The target is platelet-activating factor acetylhydrolase IB subunit alpha2.

Target sequence: MSQGDSNPAAIPHAAEDIQGDDRWMSQHNRFVLDCKDKEPDVLFVGDSMVQLMQQYEIWRELFSPLHALNFGIGGDTTRHVLWRLKNGELENIKPKVIVVWVGTNNHENTAEEVAGGIEAIVQLINTRQPQAKIIVLIYWQDEEDHDEGESKVQLQH

Starting minibinder sequence: MSKKKRKFNIYLLDSDAELYEYDVEATADGAIEFAKEQVKEENLSNTLIFIQSELIKVILIYKDDNFELLFPVQ

A model of the two together, with the target as the first chain:
């Protein structure tokens, strides 16, 4: 049963400092400081796909005027995102839109467990940021990230 | 070829942080064309466009009268 805290993907968890350099926590602490220093209209939170958006020139041109904050950390699972949002990354800000994109790194979870973890993130945001519209981006549910059947639509224009 | 209709959620996030939301039942190409039409109808300038169903996700950037795929598939 995935009720209460029985779903492992919905239990907040800070990353372990395996490399001994405090890299994950340092990134999190920087995001918490951004929340104190900035007034974002849009917040992006998730894993490497969210983090990667910043490398495109369009990010700087489109989202710098929005004061968009990007709280992507490579490798993060639903549990890491949930922990970060519970521990400062939703404080002191009032974004109009929050984009959540996470789940591909939950390698030890079932799809149902990942969906439950994402739902817990949404519920947390709804509680702490009731003014925000939430966009949940989903990862492909099976072999959709390969060219098999009717998986992806490409736009090249 | 089969052009199956699906339910798509479409979000347009413009440069003023205004969010435009649509639900359409269309082929993937139809949903993409619908999103492009709404960008033009709303006279948006710089827009991040999310088009998704349970199986298909497309993220477009509209800038300088052009639409580009944010994450090109290689």
């Amino acid at each position: 049963m995935s009720q209460g805290d029985s779903n492992p993907a919905a239990i907040p968890h800070a990353a372990e400092d395996i490399q001994g350099d405090d890299r994950w926590m340092s990134q999190h602490n920087r995001f918490v400081l951004d929340c104190k220093d900035k007034e974002p209209d849009v917040l992006f939170v998730g894993d490497s796909m969210v983090q990667l958006m910043q490398q495109y020139e369009i990010w700087r041109e489109l989202f710098s005027p929005l004061h968009a904050l990007n709280f992507g950390i490579g490798g993060d699972t639903t549990r890491h995102v949930l922990w970060r949002l519970k521990n400062g990354e939703l404080e002191n800000i009032k974004p109009k839109v929050i984009v959540v994109w996470v789940g591909t790194n939950n390698h030890e979870n079932t799809a149902e467990e990942v969906a439950g973890g994402i739902e817990a993130i949404v519920q947390l945001i709804n509680t702490r940021q009731p003014q925000a519209k939430i966009i949940v981006l989903i990862y492909w549910q099976d072999e959709e990230d390969h060219d098999e059947g009717e998986s992806k639509v490409q736009l090249q224009h | 070829m089969s052009k199956k209709k699906r339910k798509f959620n479409i979000y347009l996030l413009d440069s003023d942080a205004e969010l435009y939301e649509y639900d359409v039942e269309a082929t993937a190409d139809g949903a993409i064309e619908f999103a492009k039409e709404q960008v033009k109808e709303e006279n948006l300038s710089n827009t991040l466009i999310f088009i998704q169903s349970e199986l298909i996700k497309v993220i477009l950037i509209y800038k300088d009268d052009n639409f580009e795929l944010l994450f090109p598939v290689q």

All structures and binding effects here are predicted by computation, and none has been measured in a laboratory.

## Design 1

Problem: The starting binder is the first parent sequence. What does Y11V+I32W do to it?

Solution: Predicted affinity falls sharply, so the parent sequence stays. Binder Tyr11, in the first strand, rests on target Ile135, while the binder's helical Ile32 only grazes target Leu155. Valine may be too short or tryptophan too bulky, but the variant has no reliable modelled placement to tell.

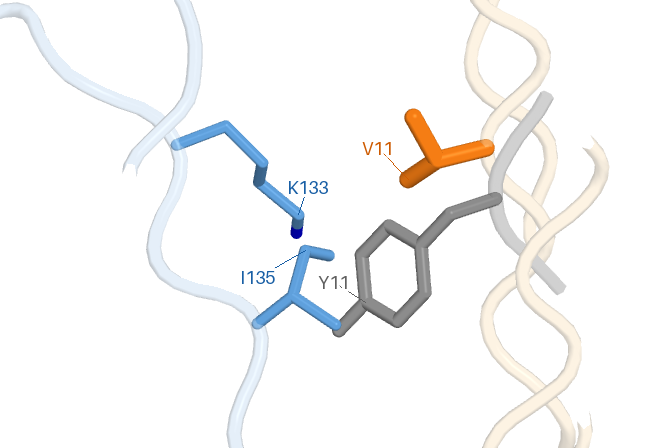
Y11V near target Lys133 and Ile135, with the old side chain gray, the new one orange and target residues blue. Dashes in these pictures mark polar contacts in a single prediction; the text follows the consensus of the predictions, so the two can differ.

## Design 2

Problem: How does T47V+D64K+F71Y compare with the parent sequence?

Solution: It outperforms in silico and becomes the parent sequence. Binder Phe71 touches target Met49, Leu52, Met53, Tyr56 and Trp101, whereas Tyr71 keeps only Trp101. Binder position 47 still brushes target Leu62, and position 64 has no lasting partner. The contacts do not explain the gain.

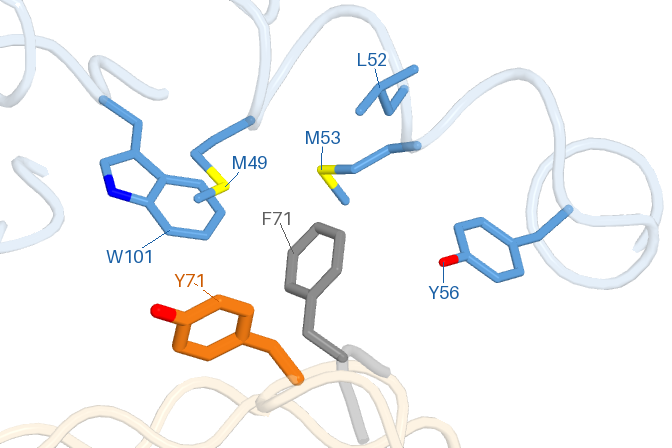
F71Y among target Met49, Leu52, Met53, Tyr56 and Trp101.

## Design 3

Problem: What follows from L13R+I61T+K63I?

Solution: The predicted effect is strongly negative. Binder Leu13 lies against target Val42 and Val97; Arg13 instead forms a salt bridge with target Asp41. Binder Thr61 and Ile63 both touch target Leu62, but the binder shifts and its Gln52 loses a hydrogen bond to the target's Val136 backbone. The new charge pair may be poor compensation for lost nonpolar packing.

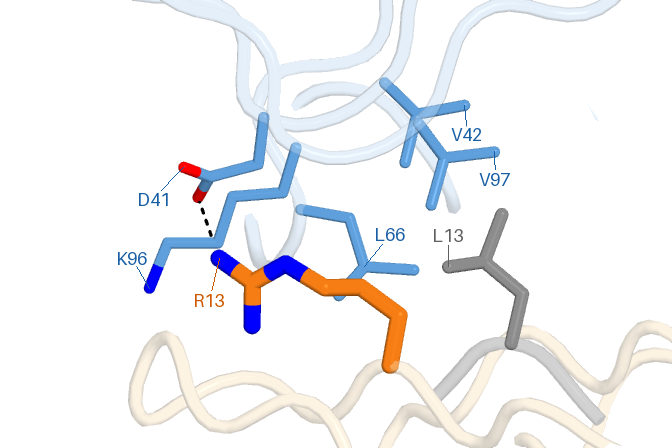
L13R beside target Asp41, Val42 and Val97.

## Design 4

Problem: What is the effect of A17F+S53I?

Solution: The design underperforms badly in silico, with no dependable binding arrangement. Binder Ala17 sits against target Lys96, and binder Ser53 skims target Ile138. Either larger side chain could crowd the interface.

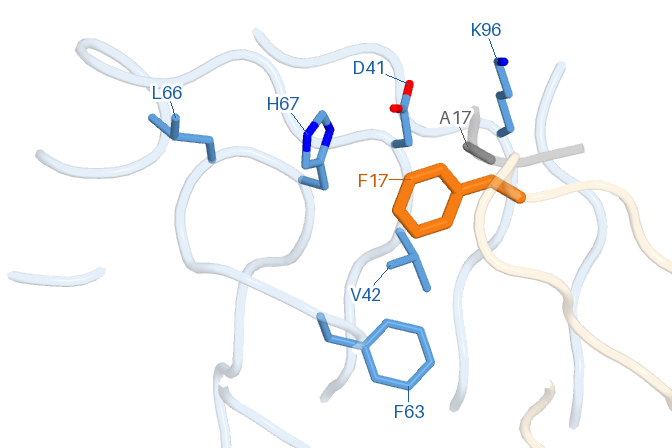
A17F near target Asp41, Val42 and Lys96.

## Design 5

Problem: How does S2F+L13E+L70S fare?

Solution: Predicted affinity falls steeply, and the binder's placement becomes uncertain. Binder Ser2 has no regular partner, but binder Leu13 covers target Val42 and Val97, and binder Leu70 meets target Tyr56. A charge facing the valines is a plausible cost, though it is not tested alone.

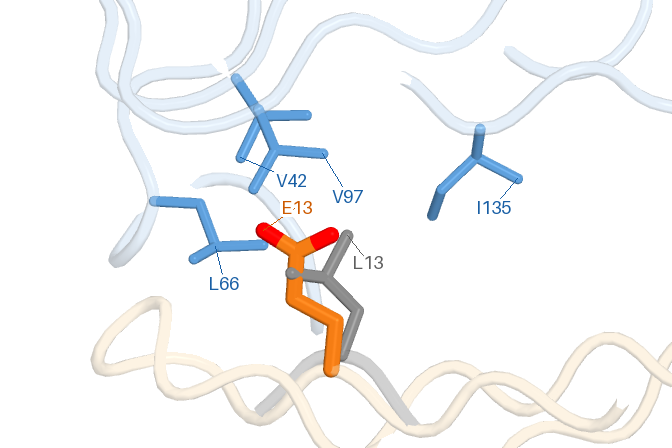
L13E laid onto the parent's pose, near target Val42, Leu66, Val97 and Ile135.

## Design 6

Problem: What happens with L19K+F50N+S53Q?

Solution: The predicted effect is large and negative, and no convincing complex emerges. Binder Leu19 contacts target Lys133 and Ile135, while binder Phe50 covers target Ile135 and Leu137. Polar replacements probably suit this hydrophobic stretch poorly, and Lys19 could repel target Lys133. The part played by binder Gln53 is unclear.

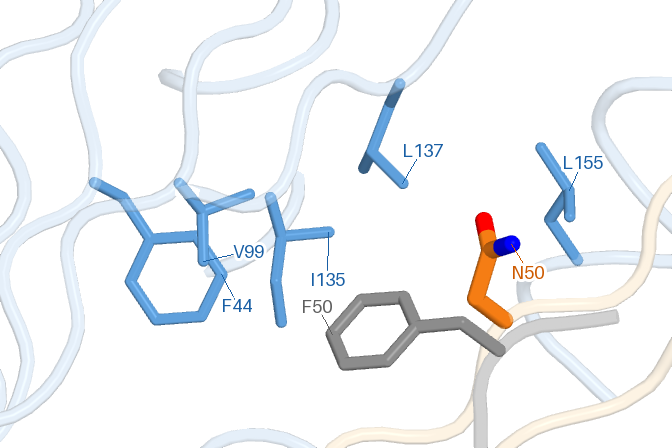
F50N near target Phe44, Ile135 and Leu137.

## Design 7

Problem: What does D16K+K57L do?

Solution: Predicted affinity rises greatly, giving a new parent sequence. Binder Leu57 keeps lysine's contacts with target Trp101, Leu137 and Ile138 but gives up a hydrogen bond to the Ile138 backbone. Binder Lys16 has no steady partner. As the binder shifts, its Leu48 reaches target Met53, its Tyr71 meets target Met49, and its Lys63 pairs with target Glu57. Removing a charge from the nonpolar surroundings of position 57 probably helps, although the substitutions are not separated.

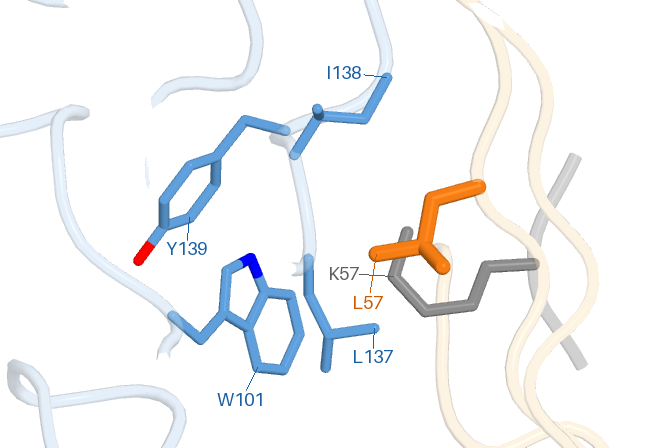
K57L beside target Trp101, Leu137 and Ile138.

## Design 8

Problem: How does the binder respond to Y11F+L70E+Y71E?

Solution: It underperforms by a wide margin in silico. Binder Phe11 retains target Ile135. Binder Glu70, however, leaves target Tyr56 and approaches target Glu57 and Glu61, while binder Glu71 loses the ring's contacts with target Met49 and Trp101. Charge repulsion and lost aromatic packing are both likely costs.

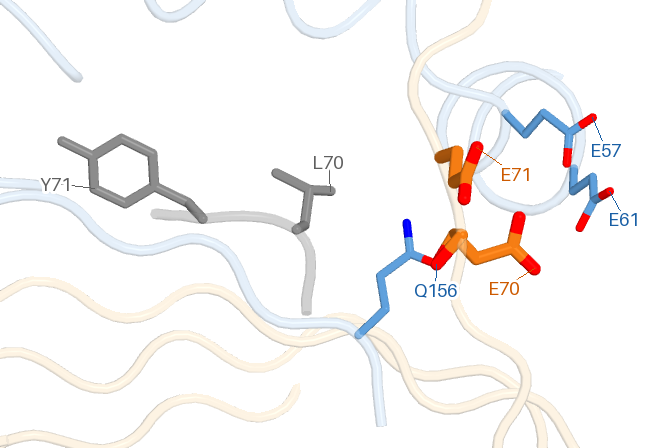
L70E+Y71E near target Glu57, Glu61 and Gln156, with the old binder laid onto the new pose.

## Design 9

Problem: What comes of R6N+I61Y?

Solution: Predicted affinity is about unchanged, and the parent sequence stays. Binder Tyr61 keeps target Ile58 and trades isoleucine's contact with target Tyr56 for a hydrogen bond to target Glu61, perhaps an even exchange. Binder position 6 remains outside the interface.

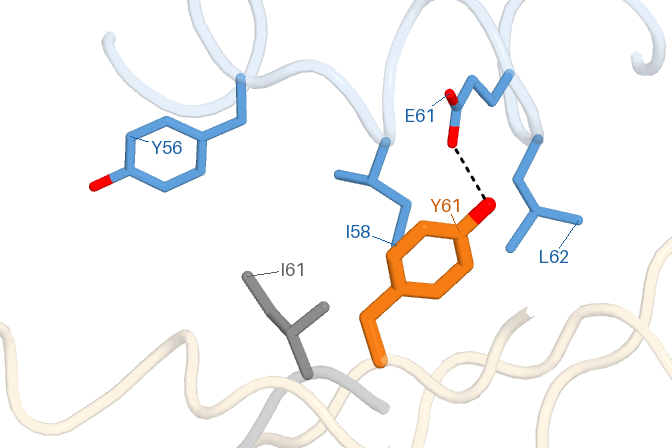
I61Y among target Tyr56, Ile58, Glu61 and Leu62.

## Design 10

Problem: How does L13T+L57N compare?

Solution: Predicted affinity falls far below the parent's. Binder Leu13 presses against target Val42 and Phe44, but Thr13 only grazes target Val42 and Leu66. Binder Asn57 hydrogen-bonds to the target's Val136 backbone while losing target Trp101 and Ile138. Small polar side chains appear to cover these hydrophobic patches poorly.

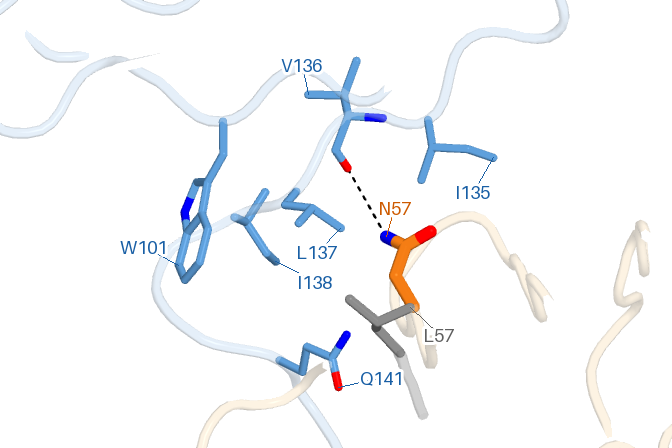
L57N near target Trp101, Val136, Leu137 and Ile138.

## Design 11

Problem: What is predicted for S15F+L70K+Y71I?

Solution: The design underperforms in silico. Binder Phe15 gains target Pro65, and binder Lys70 moves from target Tyr56 to Ile58. Binder Ile71 loses target Met49 and Trp101, and binder Ile59 also leaves Trp101. This suggests that position 71 needs the reach of a ring as well as hydrophobicity.

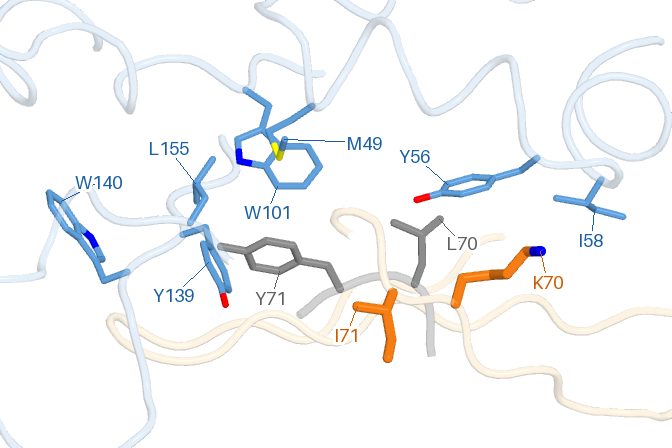
L70K+Y71I near target Met49, Tyr56, Ile58 and Trp101.

## Design 12

Problem: What does N46V+L55N+I59V do?

Solution: The predicted effect is roughly neutral, so nothing carries forward. Binder Val46 keeps target Leu62, binder position 55 loses its backbone hydrogen bond with target Gln141, and the shorter binder Val59 no longer reaches target Trp101. These lost contacts seem dispensable, unless the substitutions offset each other.

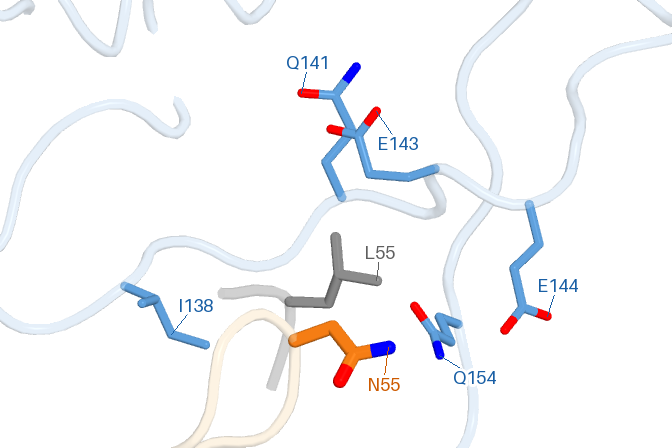
L55N near target Ile138, Gln141 and Gln154.

## Design 13

Problem: How does L70K+P72L+V73K fare?

Solution: The predicted effect is positive, and this becomes the parent sequence. Binder Lys70 retains target Tyr56. Contact with target Trp140 passes from binder Pro72 to Lys73, and binder Leu57 now reaches that ring too. Lysine's long chain can lie along an aromatic face, so better coverage of Trp140 may outweigh binder Glu68 moving close to target Glu57.

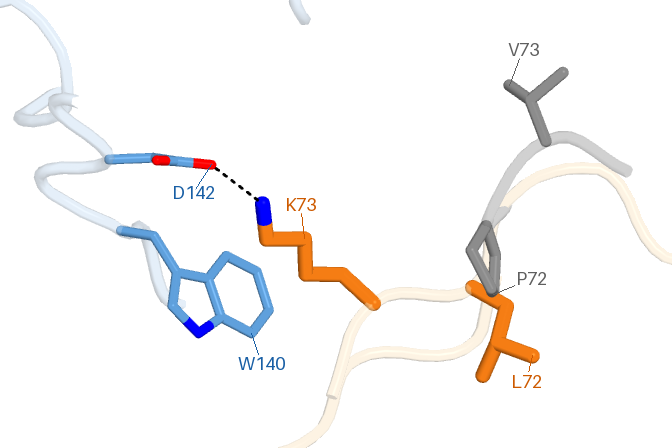
P72L+V73K near target Trp140 and Asp142, with the old binder laid onto the new pose.

## Design 14

Problem: What follows from E18D+N43K+I56V?

Solution: Predicted affinity holds about level, and the parent sequence is kept. Binder Asp18 gains a salt bridge to target Lys96, perhaps worth little because water competes for both charges. Binder Lys43 has no lasting partner, and binder Val56, like isoleucine, only brushes target Ile138 and Trp140.

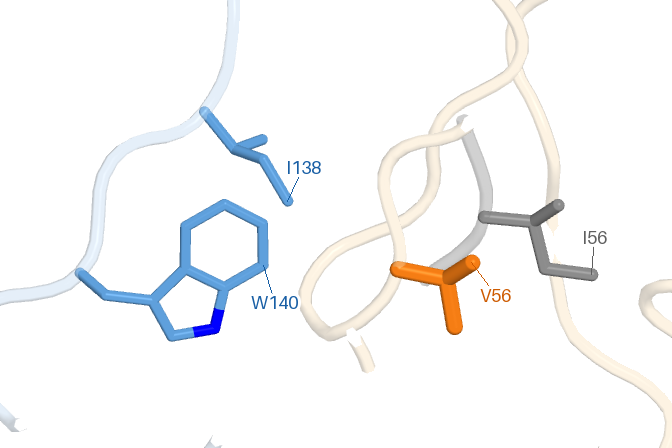
I56V beside target Ile138 and Trp140.

## Design 15

Problem: What is the effect of K16A+Q52L?

Solution: Predicted affinity falls. Binder Gln52 hydrogen-bonds to the target backbone at Val136 and Ile138. Leu52 touches target Leu137 and Val153, but its side chain cannot make those bonds. Since binder position 16 keeps its faint contacts, unsatisfied backbone groups are the likelier cause.

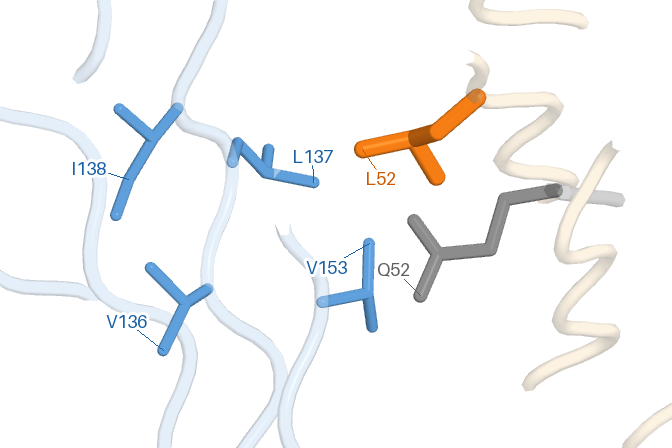
Q52L near target Val136, Leu137, Ile138 and Val153.

## Design 16

Problem: What happens with I10V+E18D+F50M?

Solution: The design roughly matches the parent sequence in silico and is not adopted. Binder Met50 keeps target Leu137 but loses target Ile135, while binder Val10 and Asp18 make no persistent contact. A flexible hydrophobic side chain seems an adequate replacement for the ring.

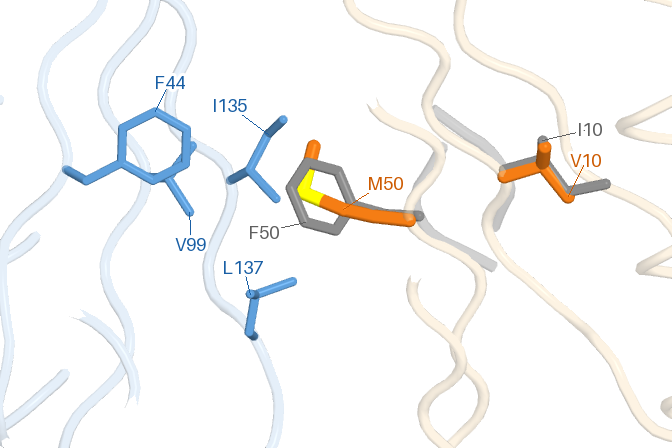
I10V+F50M with target Phe44, Val99, Ile135 and Leu137.

## Design 17

Problem: How does K16D+L57K+Y71F compare?

Solution: It underperforms heavily in silico. Binder Lys57 regains its hydrogen bond to the target's Ile138 backbone but loses target Trp101 and Trp140. Binder positions 16 and 71 keep their contacts. This mirrors Design 7 and points to a preference for a nonpolar residue at 57, though the charge at 16 could also matter.

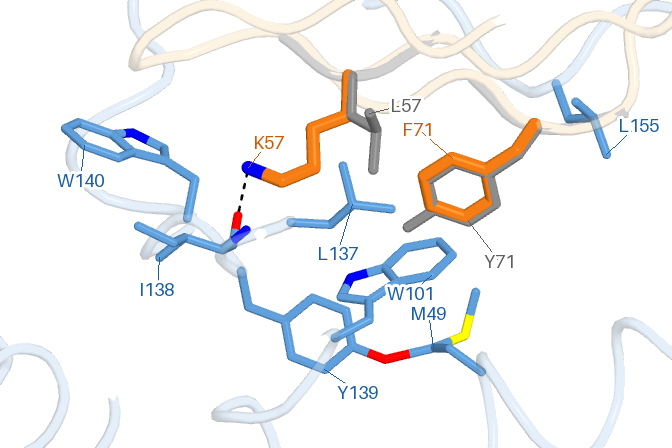
L57K+Y71F near target Met49, Trp101, Ile138 and Trp140, with the old binder laid onto the new pose.

## Design 18

Problem: What comes of I56V+K70L?

Solution: Predicted affinity hardly moves, leaving the parent sequence in place. Binder Leu70 meets target Tyr56 as lysine does, and binder Val56 stays peripheral. The gain in Design 13 therefore probably owes more to binder positions 72 and 73 than to 70.

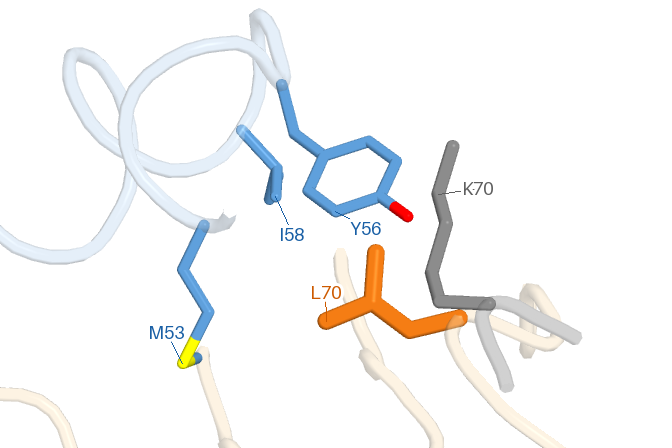
K70L near target Met53, Tyr56 and Ile58.

## Design 19

Problem: What does S15W+L19I+L57I do?

Solution: The predicted effect is negative. Binder Ile19 adds target Val97, binder Ile57 adds target Leu137, and binder Trp15 only skims target Leu62 and Leu66. Binder Ala17 loses target Asp41, but the contacts offer no clear explanation for the decline.

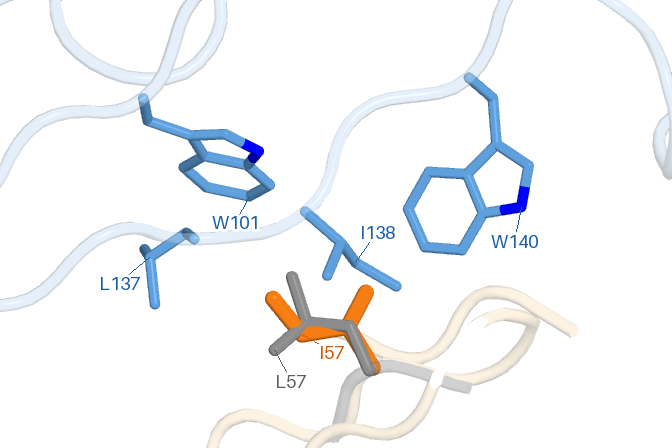
L57I among target Trp101, Leu137, Ile138 and Trp140.

## What the target wants

Design 13 is the best overall and far outperforms the start in silico. It carries D16K+T47V+K57L+D64K+L70K+F71Y+P72L+V73K.

Final sequence: MSKKKRKFNIYLLDSKAELYEYDVEATADGAIEFAKEQVKEENLSNVLIFIQSELILVILIYKKDNFELKYLKQ

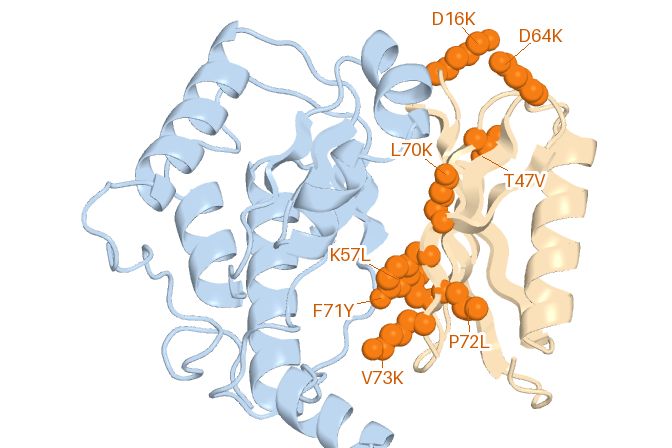
The final complex, with the target pale blue, the binder pale orange and side chains that differ from the start as orange spheres.

The predictions favor a binder sheet with a mostly hydrophobic face, although each preference is inferred from combined substitutions. Binder Leu13 and Leu48 cover the patch around target Val42, Phe44 and Phe63. Binder Tyr11, Leu19 and Phe50 cover target Ile135 and Leu137, with methionine tolerated at 50. Around target Trp101 and Trp140, the favored binder has leucine at 57, an aromatic ring at 71, and Leu72 together with Lys73.

Polar residues suit particular places: binder Gln52 bonds to the target backbone, and binder Lys63 pairs with target Glu61. The predictions disfavor designs with charged or polar residues at binder positions 13, 19, 50 and 57, acids at 70 and 71 near the target's glutamates, or added bulk at 17 and 53 together.